The site on this target, a cupin type-2 domain-containing protein from Synergistota, posed a mixed chemical problem. A largely hydrophobic pocket lay beside a cluster of histidines and a tryptophan, ringed by loops offering prolines, alanines and exposed backbone. A binder had to cover nonpolar surface without stranding the polar groups next to it.

Target sequence: MSKGAVLAGRLADLPLGASHAPGIEKRVVFSPGNHWGDYVARHFRVDAGVTTPFHSHPWPHYMFILAGRCKGTIDGAVHQLEGGCWAFVPPDVEHSFENTGDSAFEFICIVPPEGDPEAAN

Starting design, a 63-residue helical minibinder: GSKFRKVIEKEVEKFLKSKGMDKESEKALKAYMVDFFVEKTKGFKSDKEVKALIKKYQDSFLI

Folding the sequences together gives this model.
Amino acid sequence: MSKGAVLAGRLADLPLGASHAPGIEKRVVFSPGNHWGDYVARHFRVDAGVTTPFHSHPWPHYMFILAGRCKGTIDGAVHQLEGGCWAFVPPDVEHSFENTGDSAFEFICIVPPEGDPEAAN
Amino acid sequence: GSKFRKVIEKEVEKFLKSKGMDKESEKALKAYMVDFFVEKTKGFKSDKEVKALIKKYQDSFLI
Repeated sequence: MSKGAVLAGRLADLPLGASHAPGIEKRVVFSPGNHWGDYVARHFRVDAGVTTPFHSHPWPHYMFILAGRCKGTIDGAVHQLEGGCWAFVPPDVEHSFENTGDSAFEFICIVPPEGDPEAAN
Repeated sequence: GSKFRKVIEKEVEKFLKSKGMDKESEKALKAYMVDFFVEKTKGFKSDKEVKALIKKYQDSFLI
């Protein structure tokens, strides 16, 4: 009797991640122990008008924008982002993302395990 | 309970206040972060070790 792994599904059906700021939803898509051993891929949904706090950290962000519009400030430079865009946040670079649209801003963000508390050792 | 809970609460609160978060966001995230660090610091020996762990991971709770 075999039991198959779940190999495809809807992003919205993934478990809502633990604790985050109001207006921001995080769902882990891939992580160590869940299809990808070395990285954590997260789906984020950010409500209109929400701005993420400015900060920096020793790990990078690898981002793929799925929907909506965002002003991304990365190392002091402003980038207008929308579905189909990508963004890279280098380690130790200040960054913040503001949903400048009137609908949800959605993206996949990939970090190493130290960059996500649900995967941190 | 953890013998480091008070230290953890103070460090997490300091971090979140430095980010200018509203009270509701700060309260929700603080509760989660404190529980996370209480669990991760079981077996730690000193406040110094605890503070180092918090500094290493505190930004992982933000985007």

Structures and outcomes alike were computed, so a prediction rather than an assay settled each comparison. Each variant was made from, and compared with, the best design so far, called the reference.

## Variant 1: D59N

Binder Asp59, in helix 3, hydrogen-bonded to target His55 and lay against target His57 and Trp59. Its replacement by asparagine was disfavored by the calculation. The amide kept the same contacts, and binder Leu29 even gained one with target His20. Losing the negative charge may have mattered, but the contacts did not explain the result.

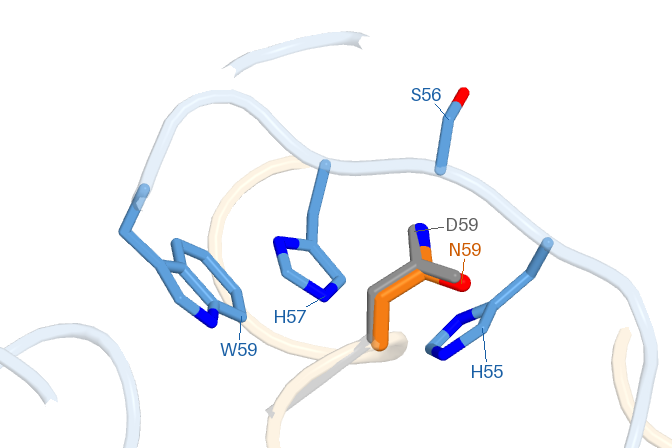
D59N beside target His55, Ser56, His57 and Trp59, with the old side chain gray, the new one orange and target residues blue. These views use one predicted model apiece and draw its polar contacts as dashes; only those that persist from model to model count as bonds in the text.

## Variant 2: I63M

The binder's C-terminal Ile63 sat in the pocket formed by target Ile24, Phe44, Thr52, Phe97 and Phe107, its backbone hydrogen-bonded to target His55. The methionine variant was predicted to bind worse. It kept the hydrogen bond and reached the target's His61, Met63 and Cys109, but left Ile24. A flexible chain probably suited this pocket less well than a compact, branched one.

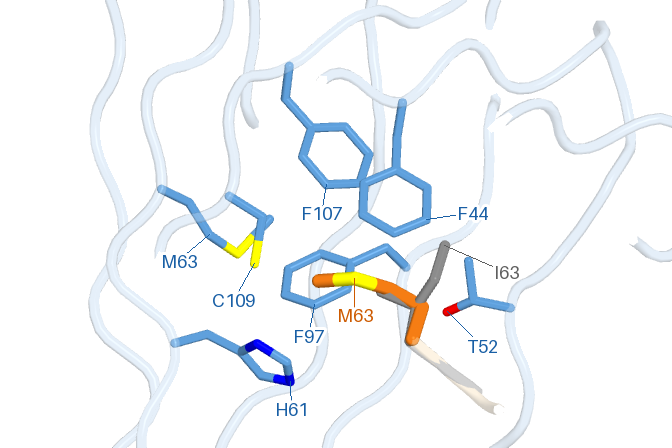
I63M among target Phe44, Thr52, His61, Met63, Phe97, Phe107 and Cys109.

## Variant 3: D59H

Histidine replaced binder Asp59, the neighbor of target His55, His57 and Trp59. The calculation favored this substitution, and it was carried forward in the new reference. Binder His59 preserved the aspartate's contacts, including the hydrogen bond to target His55, and added a hydrogen bond to the backbone of target Ser56. Imidazole plausibly bridged these polar partners while presenting a flat face to the surrounding rings.

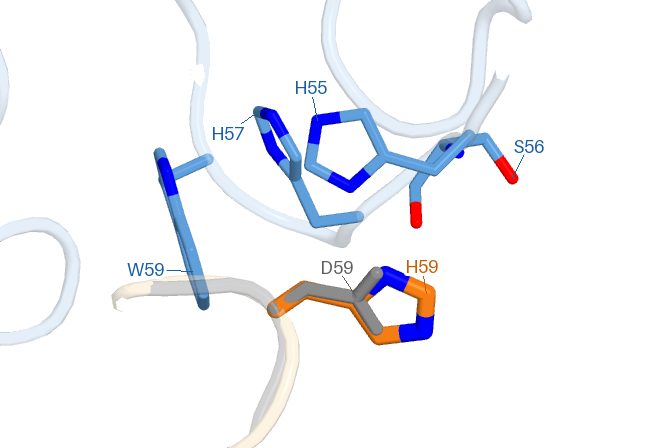
D59H with target His55, Ser56, His57 and Trp59.

## Variant 4: S60Y

Binder Ser60, nestled in helix 3 against target Trp59, Gly115 and Asp116, became tyrosine. Predicted binding was far worse. The variant could not be placed reliably on the target, leaving its contacts uncertain. The likeliest reading was that a large ring did not fit the space serine occupied.

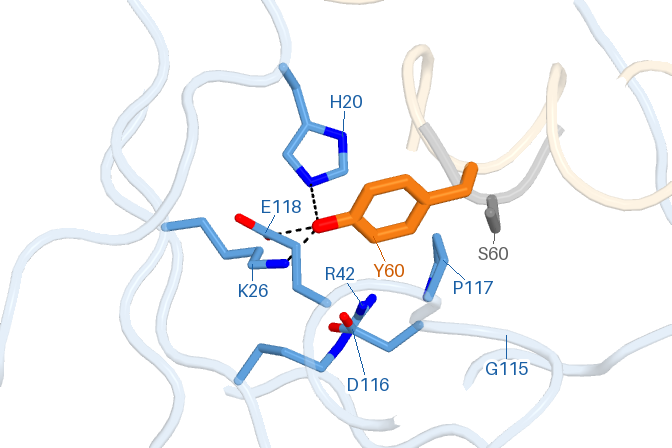
S60Y with target His20, Lys26, Arg42 and Gly115 through Glu118.

## Variant 5: H59K

Lysine took the place of binder His59, which linked target His55 and the Ser56 backbone. This was strongly disfavored by the calculation. Lysine still engaged target Ser56, His57 and Trp59 but lost His55; binder Tyr57 also parted from target Glu114, and binder Ile63 from target Phe97. The Ser56 hydrogen bond was apparently insufficient without the hold on target His55.

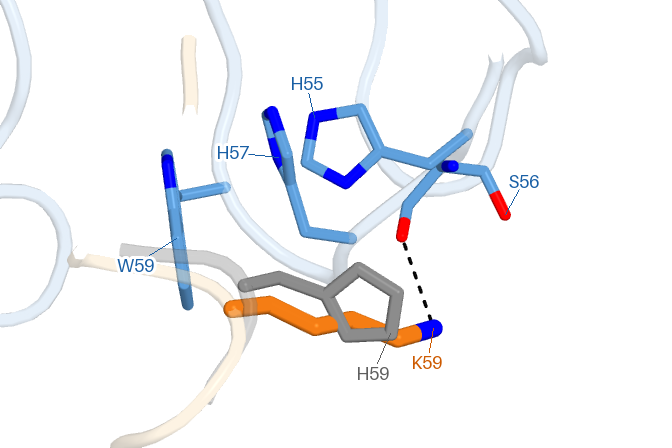
H59K near target His55, Ser56, His57 and Trp59.

## Variant 6: K56E

This substitution reversed the charge of binder Lys56, a helix 3 residue that only grazed target Trp59. The variant was predicted to bind much worse. Glutamate remained just as peripheral, while binder Ile63 lost target Phe97 and binder Ser25 settled against target Pro22. Local contacts offered no explanation, although repulsion from the target's acidic Glu114, Asp116 and Glu118 was a possibility.

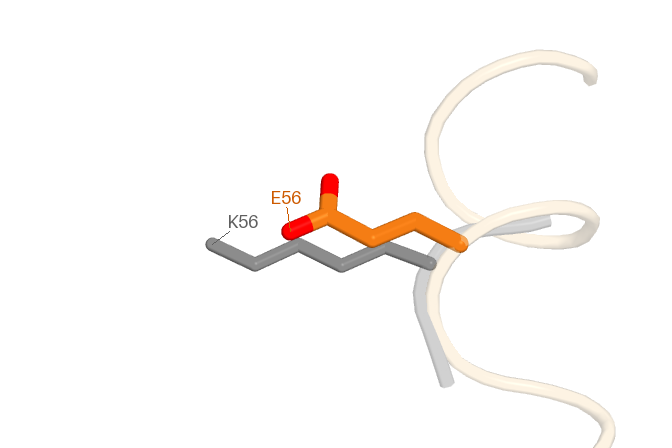
K56E, with no target residue close enough to be drawn.

## Variant 7: S25L

Binder Ser25, in helix 2, brushed target Pro22 before its change to leucine. The calculation disfavored the change by a wide margin. Leucine met target Ala21 and binder Ala28 met target Pro22, but binder Lys40 lost its hydrogen bond to the target Ala120 backbone. The added bulk may have shifted how the helix sat.

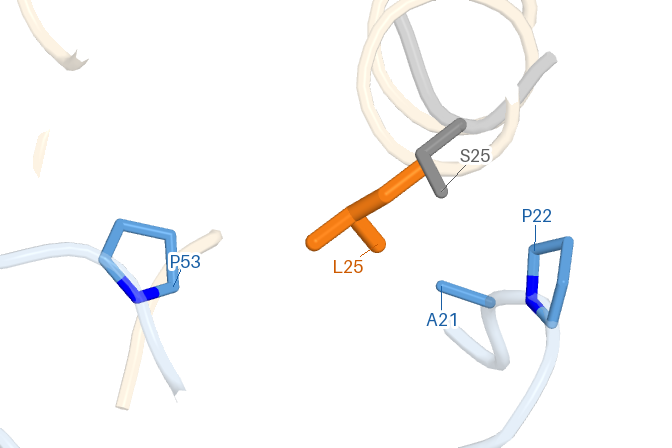
S25L with target Ala21, Pro22 and Pro53.

## Variant 8: K19Q

In helix 1, binder Lys19 rested on target Pro53 and hydrogen-bonded to the backbone of target Phe54. With glutamine there, the design was predicted to bind worse. The new side chain only skimmed target Pro53, Phe54 and His55, and binder Ile63 lost target Phe97. Glutamine probably lacked the reach and aliphatic stem that lysine supplied.

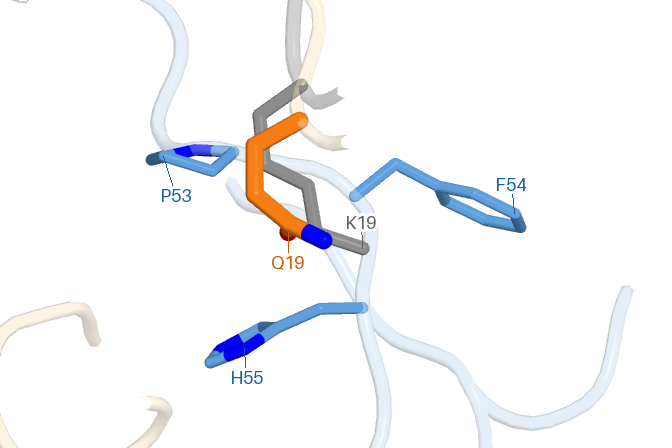
K19Q alongside target Pro53, Phe54 and His55.

## Variant 9: A28H

Binder Ala28, in helix 2, had no persistent target contact and was changed to histidine. Predicted binding was essentially unchanged, so the reference kept alanine. Histidine hydrogen-bonded to the backbone of target His20 and touched target Ala21 and Pro22. These gains may merely have repaid the cost of desolvating a polar ring.

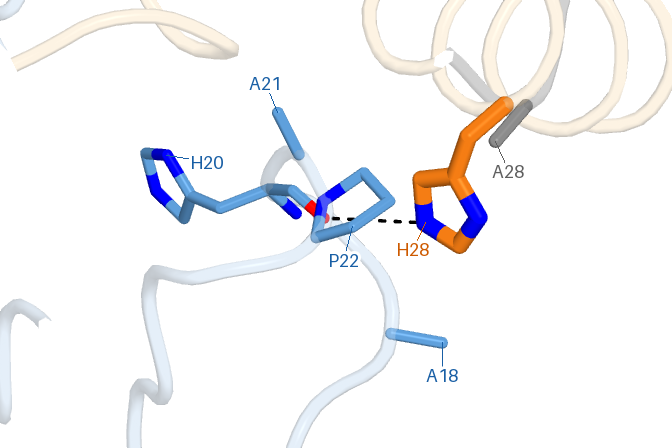
A28H with target Ala18, His20, Ala21 and Pro22.

## Variant 10: S25I

Isoleucine replaced binder Ser25, at the fringe of target Pro22. The result was heavily disfavored by the calculation. Isoleucine lay against target Ala21 and Pro22, while binder Ile63 lost target Phe97. Together with the leucine result, this suggested that hydrophobic bulk here bought local contact at the expense of the wider fit.

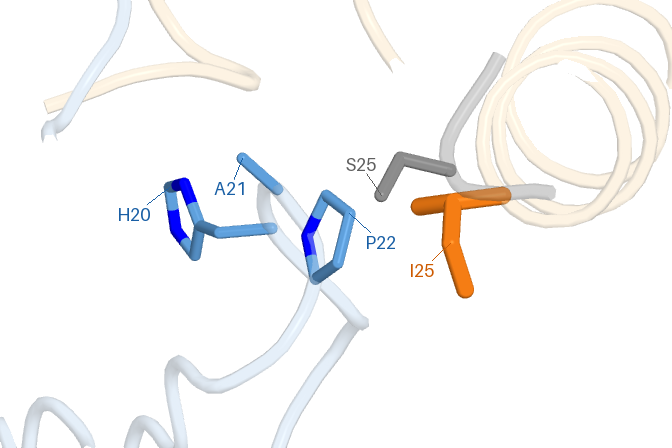
S25I beside target His20, Ala21 and Pro22.

## Variant 11: K40F

Binder Lys40, in helix 2, hydrogen-bonded to the backbone of target Ala120 and was exchanged for phenylalanine. This variant was predicted to bind far worse. No dependable arrangement of the complex emerged. Phenylalanine could provide neither the side-chain hydrogen bond nor the positive charge, and either loss might have contributed.

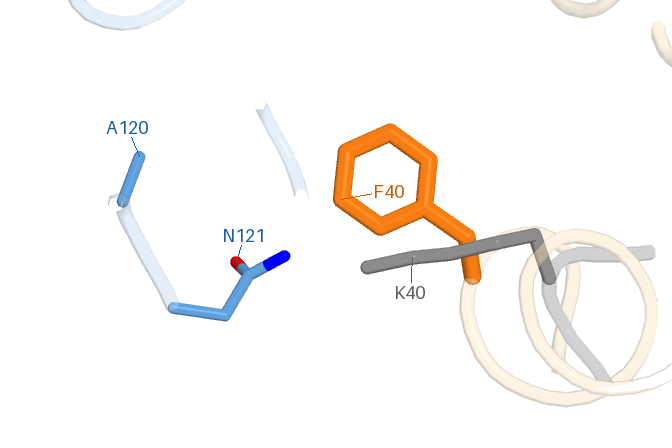
K40F near target Ala120 and Asn121.

## Variant 12: A28Y

Tyrosine was placed at binder Ala28, which still lacked a stable partner on the target. The variant was predicted to bind better and became the reference, now carrying D59H+A28Y. Tyr28 hydrogen-bonded to the target Ala18 backbone and lay across target Ala18, His20 and Pro22. Binder Phe61 gained target Ser19, although binder Lys40 released target Ala120. Tyrosine's longer, more hydrophobic side chain probably matched this loop more fully than histidine had.

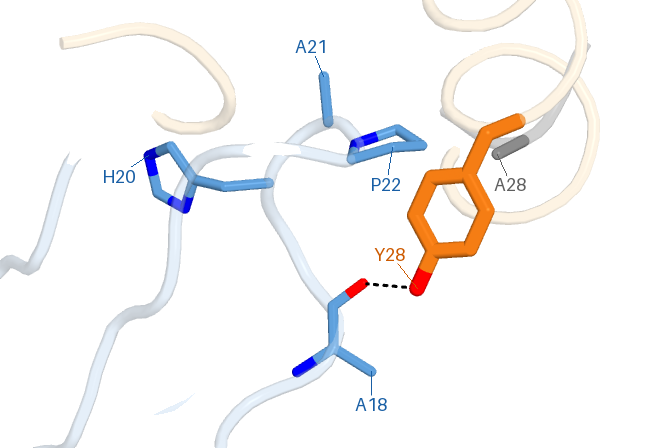
A28Y with target Ala18, His20, Ala21 and Pro22.

## Variant 13: Y28R

Binder Tyr28, spanning target Ala18, His20 and Pro22, became arginine. The calculation disfavored the exchange. Arginine hydrogen-bonded to target Ser19 but gave up the ring's contacts. Binder Tyr32 and Phe61 both lost target Ser19, and binder Leu29 lost target Ala21. Length and hydrogen bonding seemed a poor substitute for an aromatic face.

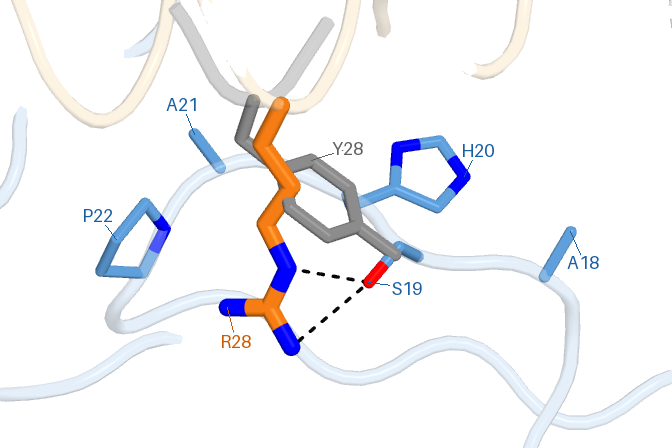
Y28R beside the target loop from Ala18 to Pro22.

## Variant 14: L29F

In helix 2, binder Leu29 fitted against target His20 and Ala21. Substituting phenylalanine made predicted binding much worse. The ring retained only target Ala21, and binder Phe61 lost target Ser19, while binder Tyr57 and Ser60 gained target Ala120 and Asp116, respectively. The broader, stiffer side chain may have tilted the binder away from the His20 loop.

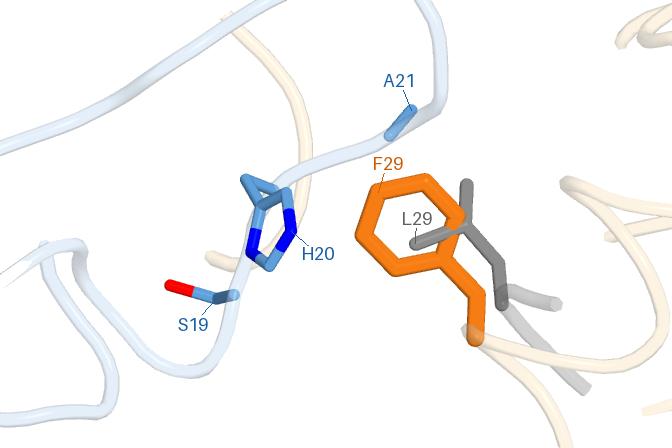
L29F with target Ser19, His20 and Ala21.

## Variant 15: K19Y

Binder Lys19, which in this reference leaned on target Pro53 without its earlier hydrogen bond, was changed to tyrosine. The substitution was disfavored by the calculation. Tyrosine contacted target Pro53 and His55, and binder Tyr57 gained target Ala120, but binder Glu24 lost target Pro22. Since glutamine had also fared worse, lysine's charge may have mattered as well as its shape.

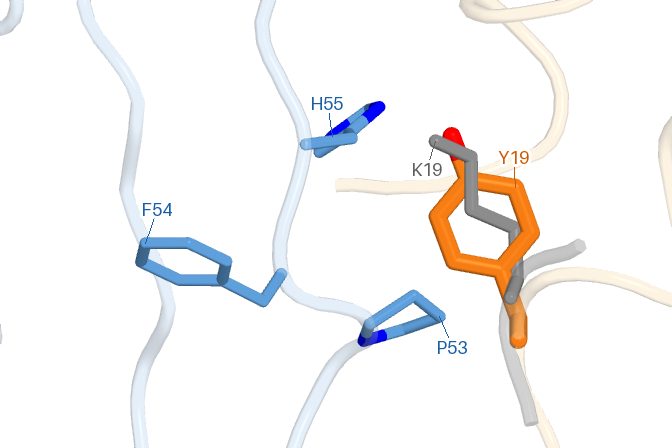
K19Y alongside target Pro53, Phe54 and His55.

## Variant 16: K40E

Binder Lys40, now without a lasting target contact, became glutamate. The design was predicted to bind far worse. Glutamate found no stable partner either; binder Tyr28 gained target Ala21, and binder Glu24 lost target Pro22. These shifts hardly explained so large an effect. Loss of long-range attraction to the target's acidic C-terminal stretch would fit both this result and K40F.

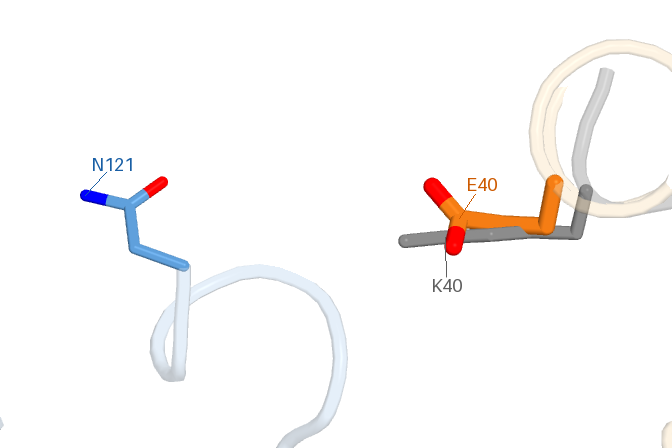
K40E near target Asn121.

## The resulting design

The best design was variant 12, D59H+A28Y. It was predicted to bind far better than the start, with a confidently modelled interface.

Final sequence: GSKFRKVIEKEVEKFLKSKGMDKESEKYLKAYMVDFFVEKTKGFKSDKEVKALIKKYQHSFLI

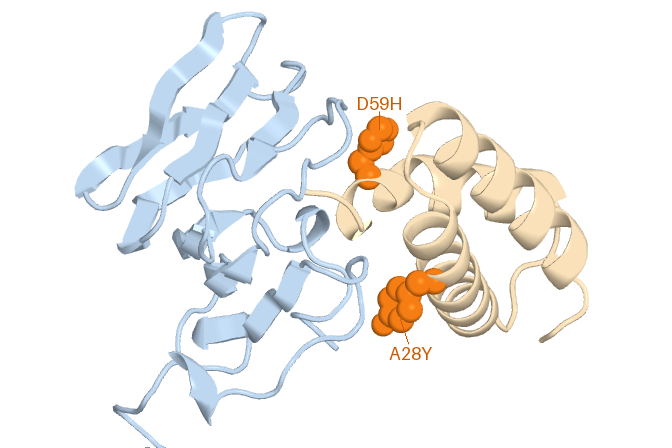
The whole final complex, with the target pale blue, the binder pale orange, and binder Tyr28 and His59 as orange spheres.

## What this target wanted

In the hydrophobic pocket, the predictions favored a branched isoleucine at binder position 63 over methionine. Beside it, they favored histidine at binder position 59, hydrogen-bonded to both target His55 and the Ser56 backbone. Along the target's Ala18 to Pro22 loop, they favored tyrosine at binder position 28 and leucine at 29. Binder Glu24, Tyr32, Phe36, Tyr57, Phe61 and Leu62 completed the modelled interface but were never varied.

The predictions also favored keeping small serines at binder positions 25 and 60, and lysines at 19, 40 and 56, even where direct contact was faint or absent. The binder changes to avoid were bulk at 25 or 60, phenylalanine at 29 or 40, lysine at 59, and negative charge at 40 or 56. Touching more of the target was not in itself enough to improve predicted binding.